Mutating a nanobody against Prefoldin beta-like protein

The target is Prefoldin beta-like protein: MADQRAHMQSLTDEYQGLQTELTTLISARQKLESQQQENASVKKEFKDLDDDAKIYKLVGPVLLKQETSEAKSTVEGRLEYIEKEIKRIEESIKGIQEKSEGKKMQIMQLQNQMQPAQP

The starting binder is a nanobody, numbered sequentially along its chain: DVQLVESGGGLVQPGGSLRLSCAASGDGAKYYLMGWYRQAPGKQRELVATITDGGIINYADSVKGRFTISRDNAKNTVYLQMNSLRPEDTAVYYCNAHLTLVPGILREYWGQGTLVTVSS

Computed backbone of the complex, before any changes:
Amino acid sequence: MADQRAHMQSLTDEYQGLQTELTTLISARQKLESQQQENASVKKEFKDLDDDAKIYKLVGPVLLKQETSEAKSTVEGRLEYIEKEIKRIEESIKGIQEKSEGKKMQIMQLQNQMQPAQP
Amino acid sequence: DVQLVESGGGLVQPGGSLRLSCAASGDGAKYYLMGWYRQAPGKQRELVATITDGGIINYADSVKGRFTISRDNAKNTVYLQMNSLRPEDTAVYYCNAHLTLVPGILREYWGQGTLVTVSS
């Protein structure tokens, strides 16, 4: 029946799309995990940041002295963003993995219906 | 805490050579700018040489052609090869490094200094 072939093709296309999306998310996670490892070193140095710390903003090749309170706000915001994005991406990966397993099972069930095999 | 540890200073005759090293602490730490400054007795601290993580180098005019700065990014170490030393190069040499806290925001650190004496 042509409907079973079309349904199989649709499920296969959806499964392939999920695998492509998963690959993209895994690459994004790896990039953010590398930044998070760098953040661990920054958090140590940030903990003892005091009034006499010399902080600079890099604008092209130029170093501009920056107020510690403004730099602290900027750094804290960037560190929190990276942590939040890793959590979001990990939740998305889990969701895609669950959907992918579901599509795989639907494909297997439909293959069973289309081919007589031992029960 | 970040620590910058200099080594290689000492007493040398005019025309001699020394190689300074400075290791910056921190696994995974990234340093944008590393370099050397010096301070002779009774004088202000002055730039000698700097090098960025991308290899852009700047020298003071007084040392061009005689000193060579280099760095090993994997070891977070900066070097200063000092050739054709003159008595006026006598100074305490300080390592300077800028730690990248986040892209575009840096924190400056100084080493304790290493004494270079050029004398007969």
């Amino acid at each position: 029946m042509a409907d079973q072939r079309a349904h199989m093709q649709s499920l296969t296309d959806e499964y392939q799309g999920l695998q492509t999306e998963l690959t993209t998310l895994i690459s994004a996670r790896q990039k953010l995990e590398s930044q998070q490892q760098e953040n661990a070193s920054v958090k140590k140095e940030f903990k003892d940041l005091d009034d006499d710390a010399k902080i600079y903003k890099l604008v092209g090749p130029v170093l501009l002295k920056q107020e510690t309170s403004e730099a602290k706000s900027t750094v804290e915001g960037r560190l929190e963003y990276i942590e939040k994005e890793i959590k979001r991406i990990e939740e998305s990966i889990k969701g895609i993995q669950e959907k992918s397993e579901g599509k795989k099972m639907q494909i297997m069930q439909l293959q069973n219906q289309m081919q007589p095999a031992q029960p | 805490d970040v620590q910058l540890v200099e080594s290689g200073g000492g007493l040398v005759q005019p025309g001699g050579s020394l190689r300074l090293s400075c290791a910056a602490s921190g696994d995974g730490a990234k340093y944008y700018l590393m370099g050397w400054y010096r301070q002779a007795p009774g004088k202000q601290r002055e730039l000698v040489a700097t090098i960025t993580d991308g290899g852009i180098i700047n020298y003071a005019d007084s040392v061009k052609g005689r000193f060579t700065i280099s760095r090993d990014n994997a070891k977070n170490t900066v070097y200063l090869q000092m050739n054709s030393l003159r008595p006026e190069d006598t100074a305490v040499y300080y390592c300077n490094a800028h730690l990248t806290l986040v892209p575009g925001i840096l924190r400056e650190y100084w080493g304790q200094g290493t004494l270079v004496t050029v004398s007969s």

All structures and effects on binding here are computed predictions, not measurements.

Claim: the R107S variant and the starting design, our first reference, are predicted to bind the target about equally. True or false?

Prediction: False; the variant binds worse. In the binder's CDR3 loop, R107 hydrogen bonds to the backbone of target E45 and lies against target L49, A53 and I55. Serine is probably too short to do either job, though the variant has no reliable pose to confirm this. R107 stays.

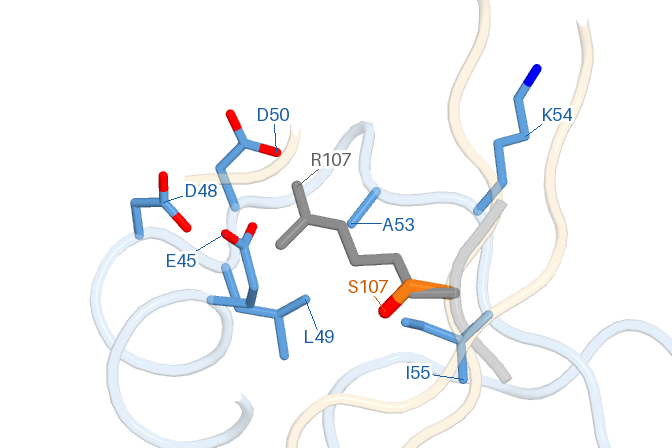
R107S laid onto the reference pose, with the old side chain gray, the new one orange and target residues, including E45, L49, A53 and I55, blue. Dashes in these pictures mark polar contacts in a single prediction; a bond that most other predictions lack is treated as absent in the text.

True or false: L106I with E108Q weakens the nanobody's predicted binding.

Prediction: True, it becomes weaker. Binder L106 and E108 form backbone hydrogen bonds with Y56 and K54 on a target strand, and E108 also rests on Y56. The variant cannot be placed with confidence, and this step cannot tell which mutation is responsible. Neither is kept.

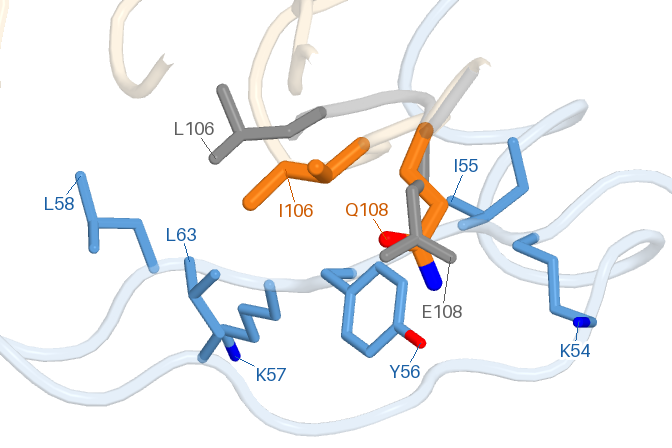
L106I and E108Q laid onto the reference pose, beside target K54, Y56, L58 and L63.

I'm worried K30R with G104M might wreck binding. Should I be?

Prediction: Yes, binding is expected to worsen. Binder K30, in CDR1, only grazes target E38, while G104 in CDR3 makes a backbone hydrogen bond with target L58. A long, oily methionine may suit that part of the loop poorly, but the new pose is uncertain and K30R could contribute. The reference is unchanged.

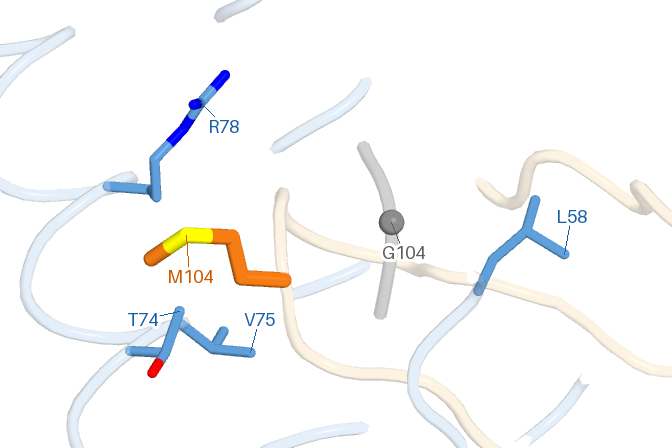
G104M laid onto the reference pose, near target L58, T74, V75 and R78.

Claim: the T100I variant and the reference have about the same predicted binding. True or false?

Prediction: True, about the same. Threonine and isoleucine at this CDR3 position both just brush target V42, so the more hydrophobic side chain seems to find little to cover. T100 stays.

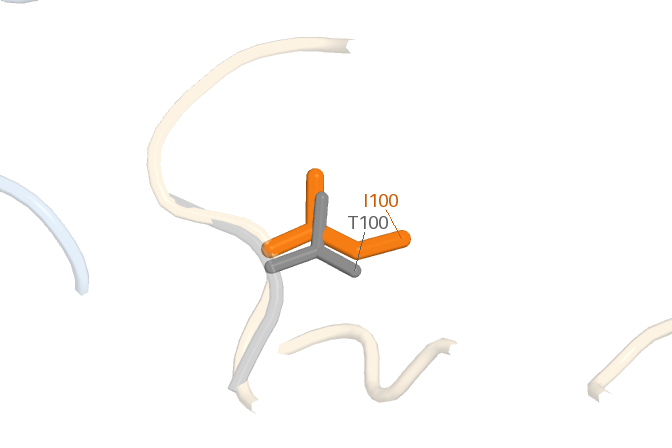
T100I, with no target residue close enough to be drawn.

True or false: L101F makes the nanobody a weaker binder in the model.

Prediction: True, it becomes weaker. Binder L101 sits against V42 and V75, both on target helices. Phenylalanine is also hydrophobic, but its broad, rigid ring may not fit there. No dependable pose emerges to check that idea, and L101 stays.

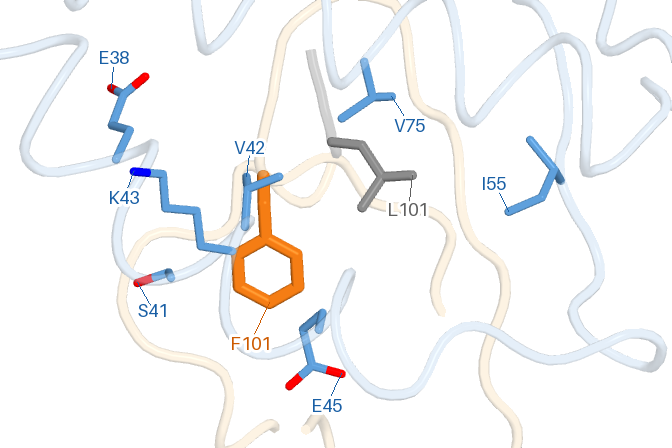
L101F laid onto the reference pose, among target V42, E45, I55 and V75.

Should I worry that H98Y with G104D might spoil binding?

Prediction: No, the pair should enhance it. At the base of CDR3, Y98 lies against target Y56 and L63, as histidine did, and binder D104 retains the backbone bond with target L58. Elsewhere, binder D27 loses a backbone hydrogen bond to target S41. These contacts do not explain the gain, and neither mutation can take the credit alone. Both enter the new reference.

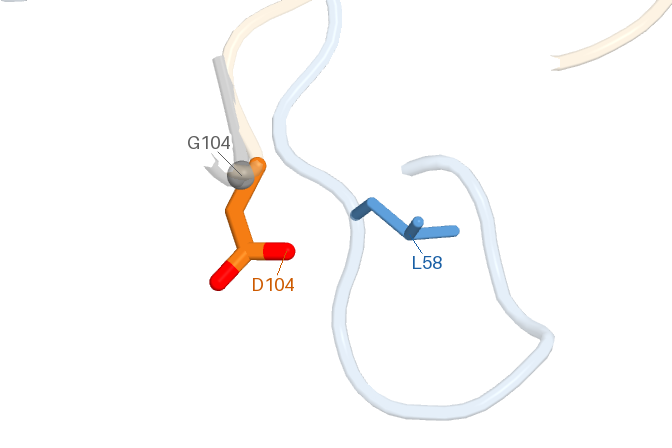
G104D beside target L58.

Claim: the L101K variant and the reference are expected to bind about equally. True or false?

Prediction: True, about equally. Lysine keeps leucine's contact with target V42 and trades the one with V75 for a salt bridge to target E45. Binder V102 shifts from target V75 and R78 to E38 and N39, binder Y32 picks up target L63, and binder D104 loses its backbone bond with target L58. The gains and losses appear to cancel, and L101 stays.

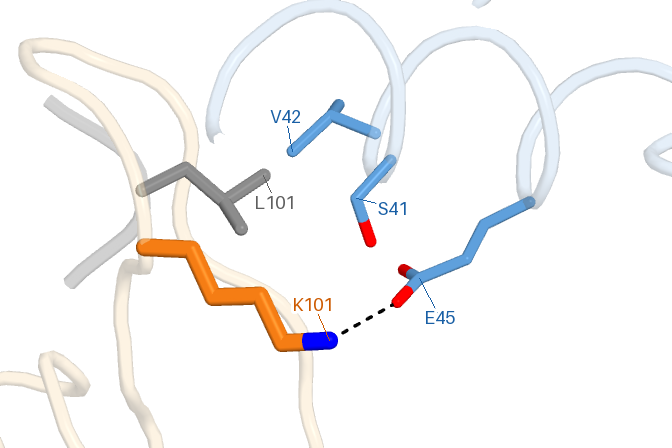
L101K near target S41, V42 and E45, with the old binder laid onto the new pose.

True or false: I105M lowers the nanobody's predicted affinity.

Prediction: False, it becomes a stronger binder. In the reference, this CDR3 isoleucine touches target K57, T74 and V75. Methionine leaves K57, keeps the other two and reaches target F46, I55 and A71. Its flexible, unbranched chain probably slips further into this largely hydrophobic patch between helices and strand.

Nearby, binder D104 gains a salt bridge with target R78, binder L106 meets target L58, and binder V102 exchanges target V75 and R78 for E38. I105M is carried forward.

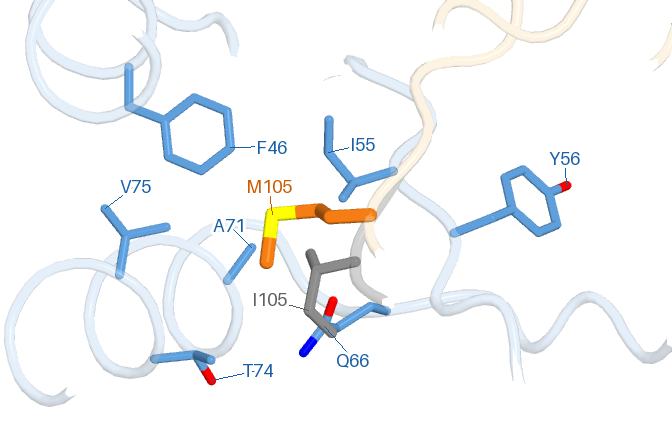
I105M among target F46, I55, A71, T74 and V75.

I'm worried L33D with V102A might ruin binding. Should I be?

Prediction: Yes, binding is predicted to be far worse. Binder L33, in CDR1, has only a glancing contact with target L63, while V102 in CDR3 rests on target E38 and N39. Aspartate puts a charge where an oily side chain was, and alanine offers less surface than valine. Either could matter, but the variant has no trustworthy pose and the two are not separated. Both are dropped.

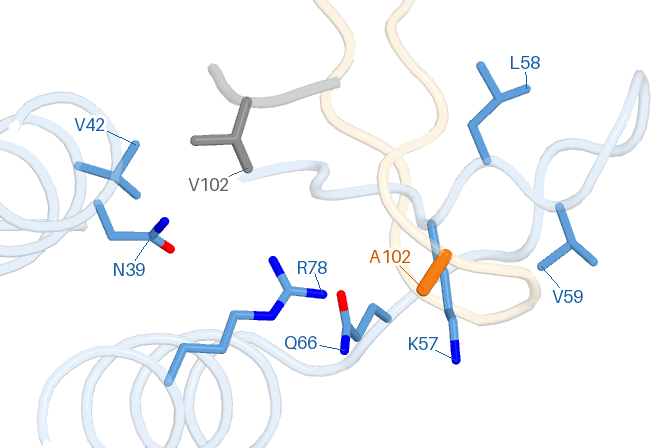
V102A laid onto the reference pose, with target residues including N39, V42 and R78.

Claim: L106I by itself leaves predicted binding about level with the reference. True or false?

Prediction: True, about level. Isoleucine preserves the backbone bond with target Y56 and the contact with target L63, but loses target L58. Binder E108 gains a hydrogen bond to Y56, while binder D1 comes near the like charge of target E45. This tolerance casts suspicion on E108Q in the earlier pair, although the reference has changed since then. L106 stays.

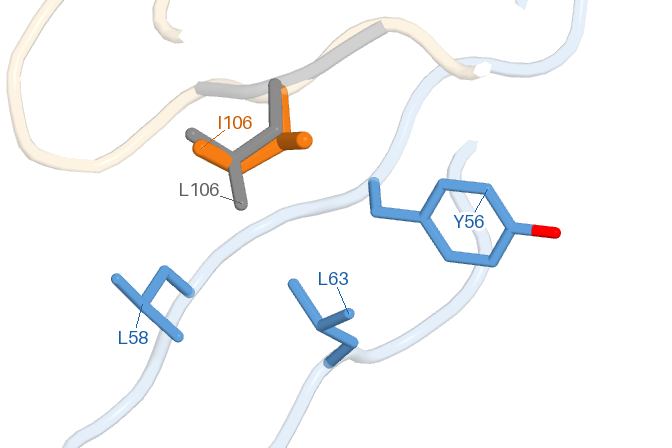
L106I beside target Y56, L58 and L63.

True or false: R107F weakens modelled binding to the target.

Prediction: True, it becomes weaker. In this reference the arginine rests only on target I55, whereas phenylalanine touches target V42, E45, F46, L49 and I55. However, binder L101 and M105 both lose target F46, and binder D104 loses its backbone bond with target L58. The ring seems to win its contacts at the expense of the rest of the loop. R107 stays.

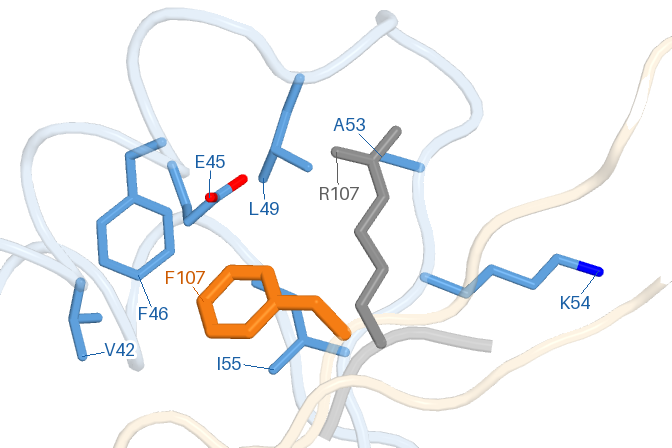
R107F among target V42, E45, F46, L49 and I55.

Is there reason to fear that M105Y might hurt binding?

Prediction: Yes, binding is expected to worsen. Tyrosine touches target K57, T74 and V75, as isoleucine once did, and misses F46, I55 and A71. The salt bridge from binder D104 to target R78 also disappears, as does the contact from binder L101 to F46. A stiff ring apparently cannot follow methionine's path, and M105 stays.

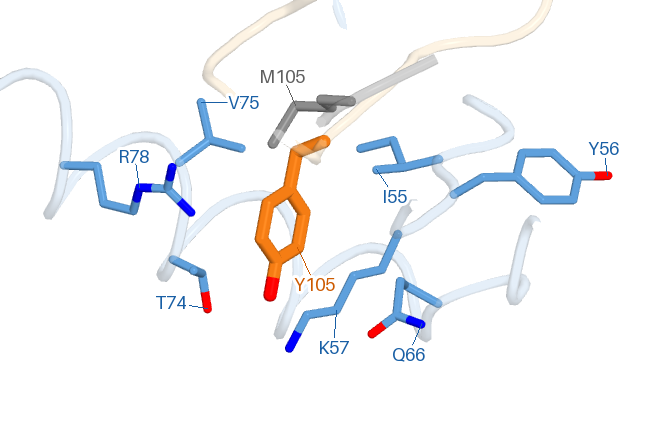
M105Y near target I55, K57, T74, V75 and R78.

Claim: the D104S variant matches the reference in predicted binding. True or false?

Prediction: False; the variant binds worse. Serine keeps the backbone bond with target L58 but has no charge to pair with target R78. Binder M105 also loses target F46 and V75. Since only one residue changes, this suggests that aspartate itself helps, perhaps by steadying the loop through its salt bridge. D104 stays.

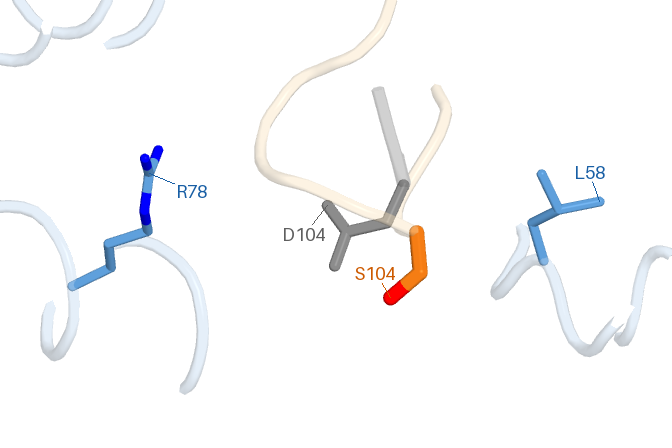
D104S beside target L58 and R78.

True or false: L101W reduces the nanobody's computed binding strength.

Prediction: True, and by a large margin. Binder L101 now nestles against target V42 and F46, while the tryptophan variant finds no convincing pose. With phenylalanine also unfavorable and lysine tolerated, the likely lesson is that this site accepts a non-aromatic chain but lacks room for a bulky ring. L101 stays.

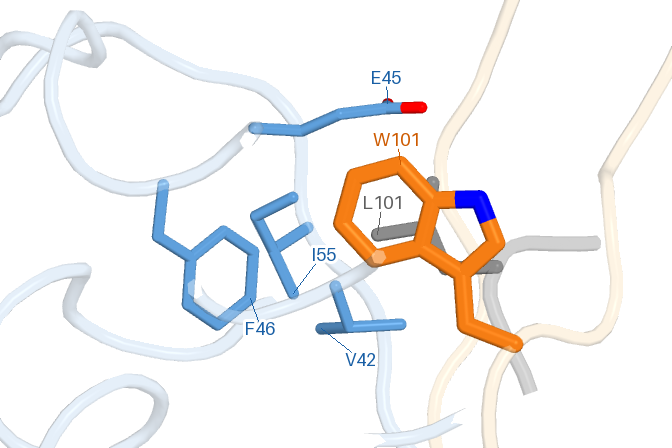
L101W laid onto the reference pose, near target V42, E45, F46 and I55.

I'm worried D104Q with M105I might damage binding. Should I be?

Prediction: Yes, binding should weaken. Neutral glutamine holds the backbone bond with target L58 but gives up the salt bridge to target R78. Isoleucine reaches only target K57 and T74, leaving most of methionine's patch behind. Both losses agree with earlier steps, though their shares here are unknown. Neither mutation is kept.

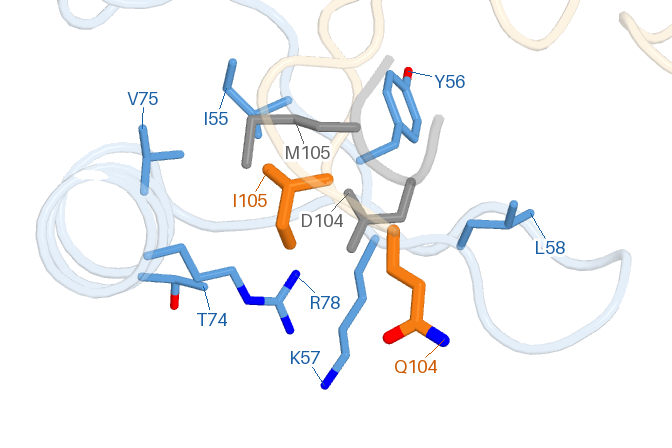
D104Q and M105I near target I55, K57, L58, T74 and R78.

Claim: the L99R variant and the reference are predicted to bind about equally. True or false?

Prediction: False; the variant binds better. In the reference, L99 of CDR3 has no lasting contact with the target. Arginine forms a salt bridge with target E45, and binder R107 gains one with the same glutamate. A long, positive side chain plausibly makes use of an acidic partner that leucine cannot pair with. L99R is carried forward.

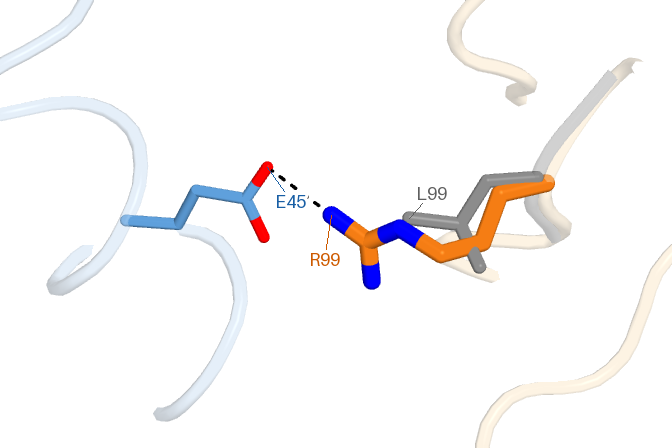
L99R beside target E45.

Which design comes out best overall?

Prediction: The one carrying H98Y, L99R, G104D and I105M. It is expected to bind far better than the starting design, with moderate confidence in its modelled interface.

Its sequence is: DVQLVESGGGLVQPGGSLRLSCAASGDGAKYYLMGWYRQAPGKQRELVATITDGGIINYADSVKGRFTISRDNAKNTVYLQMNSLRPEDTAVYYCNAYRTLVPDMLREYWGQGTLVTVSS

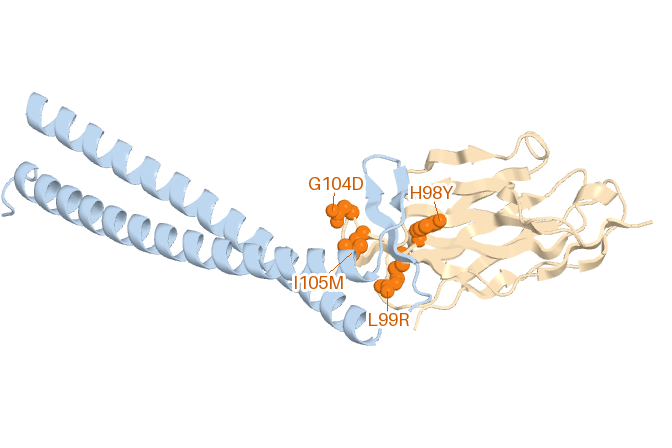
The whole final complex, with the target pale blue, the binder pale orange and the side chains that differ from the start as orange spheres.

What does this target want from a binder?

The predictions favor an interface carried mainly by CDR3, with the backbone of binder positions 104, 106 and 108 hydrogen bonded to L58, Y56 and K54 of the target strand. They favor a flexible, hydrophobic methionine at 105, reaching target F46, I55, A71, T74 and V75, and a non-aromatic side chain such as leucine at 101, against target V42 and F46. Leucine and isoleucine both serve at 106. Binder Y98 covers target Y56 and L63, though its own benefit is never isolated.

Around that core, the predictions favor complementary charges: aspartate at binder 104 for target R78, and arginines at binder 99 and 107 for target E45. They disfavor the aromatic replacements tried at 101, 105 and 107, serine at 107, and removing the charge at 104. The pairing of L33D with V102A is also one to avoid. A side chain that touches more of the target is not necessarily favored if its neighbors lose their contacts in return.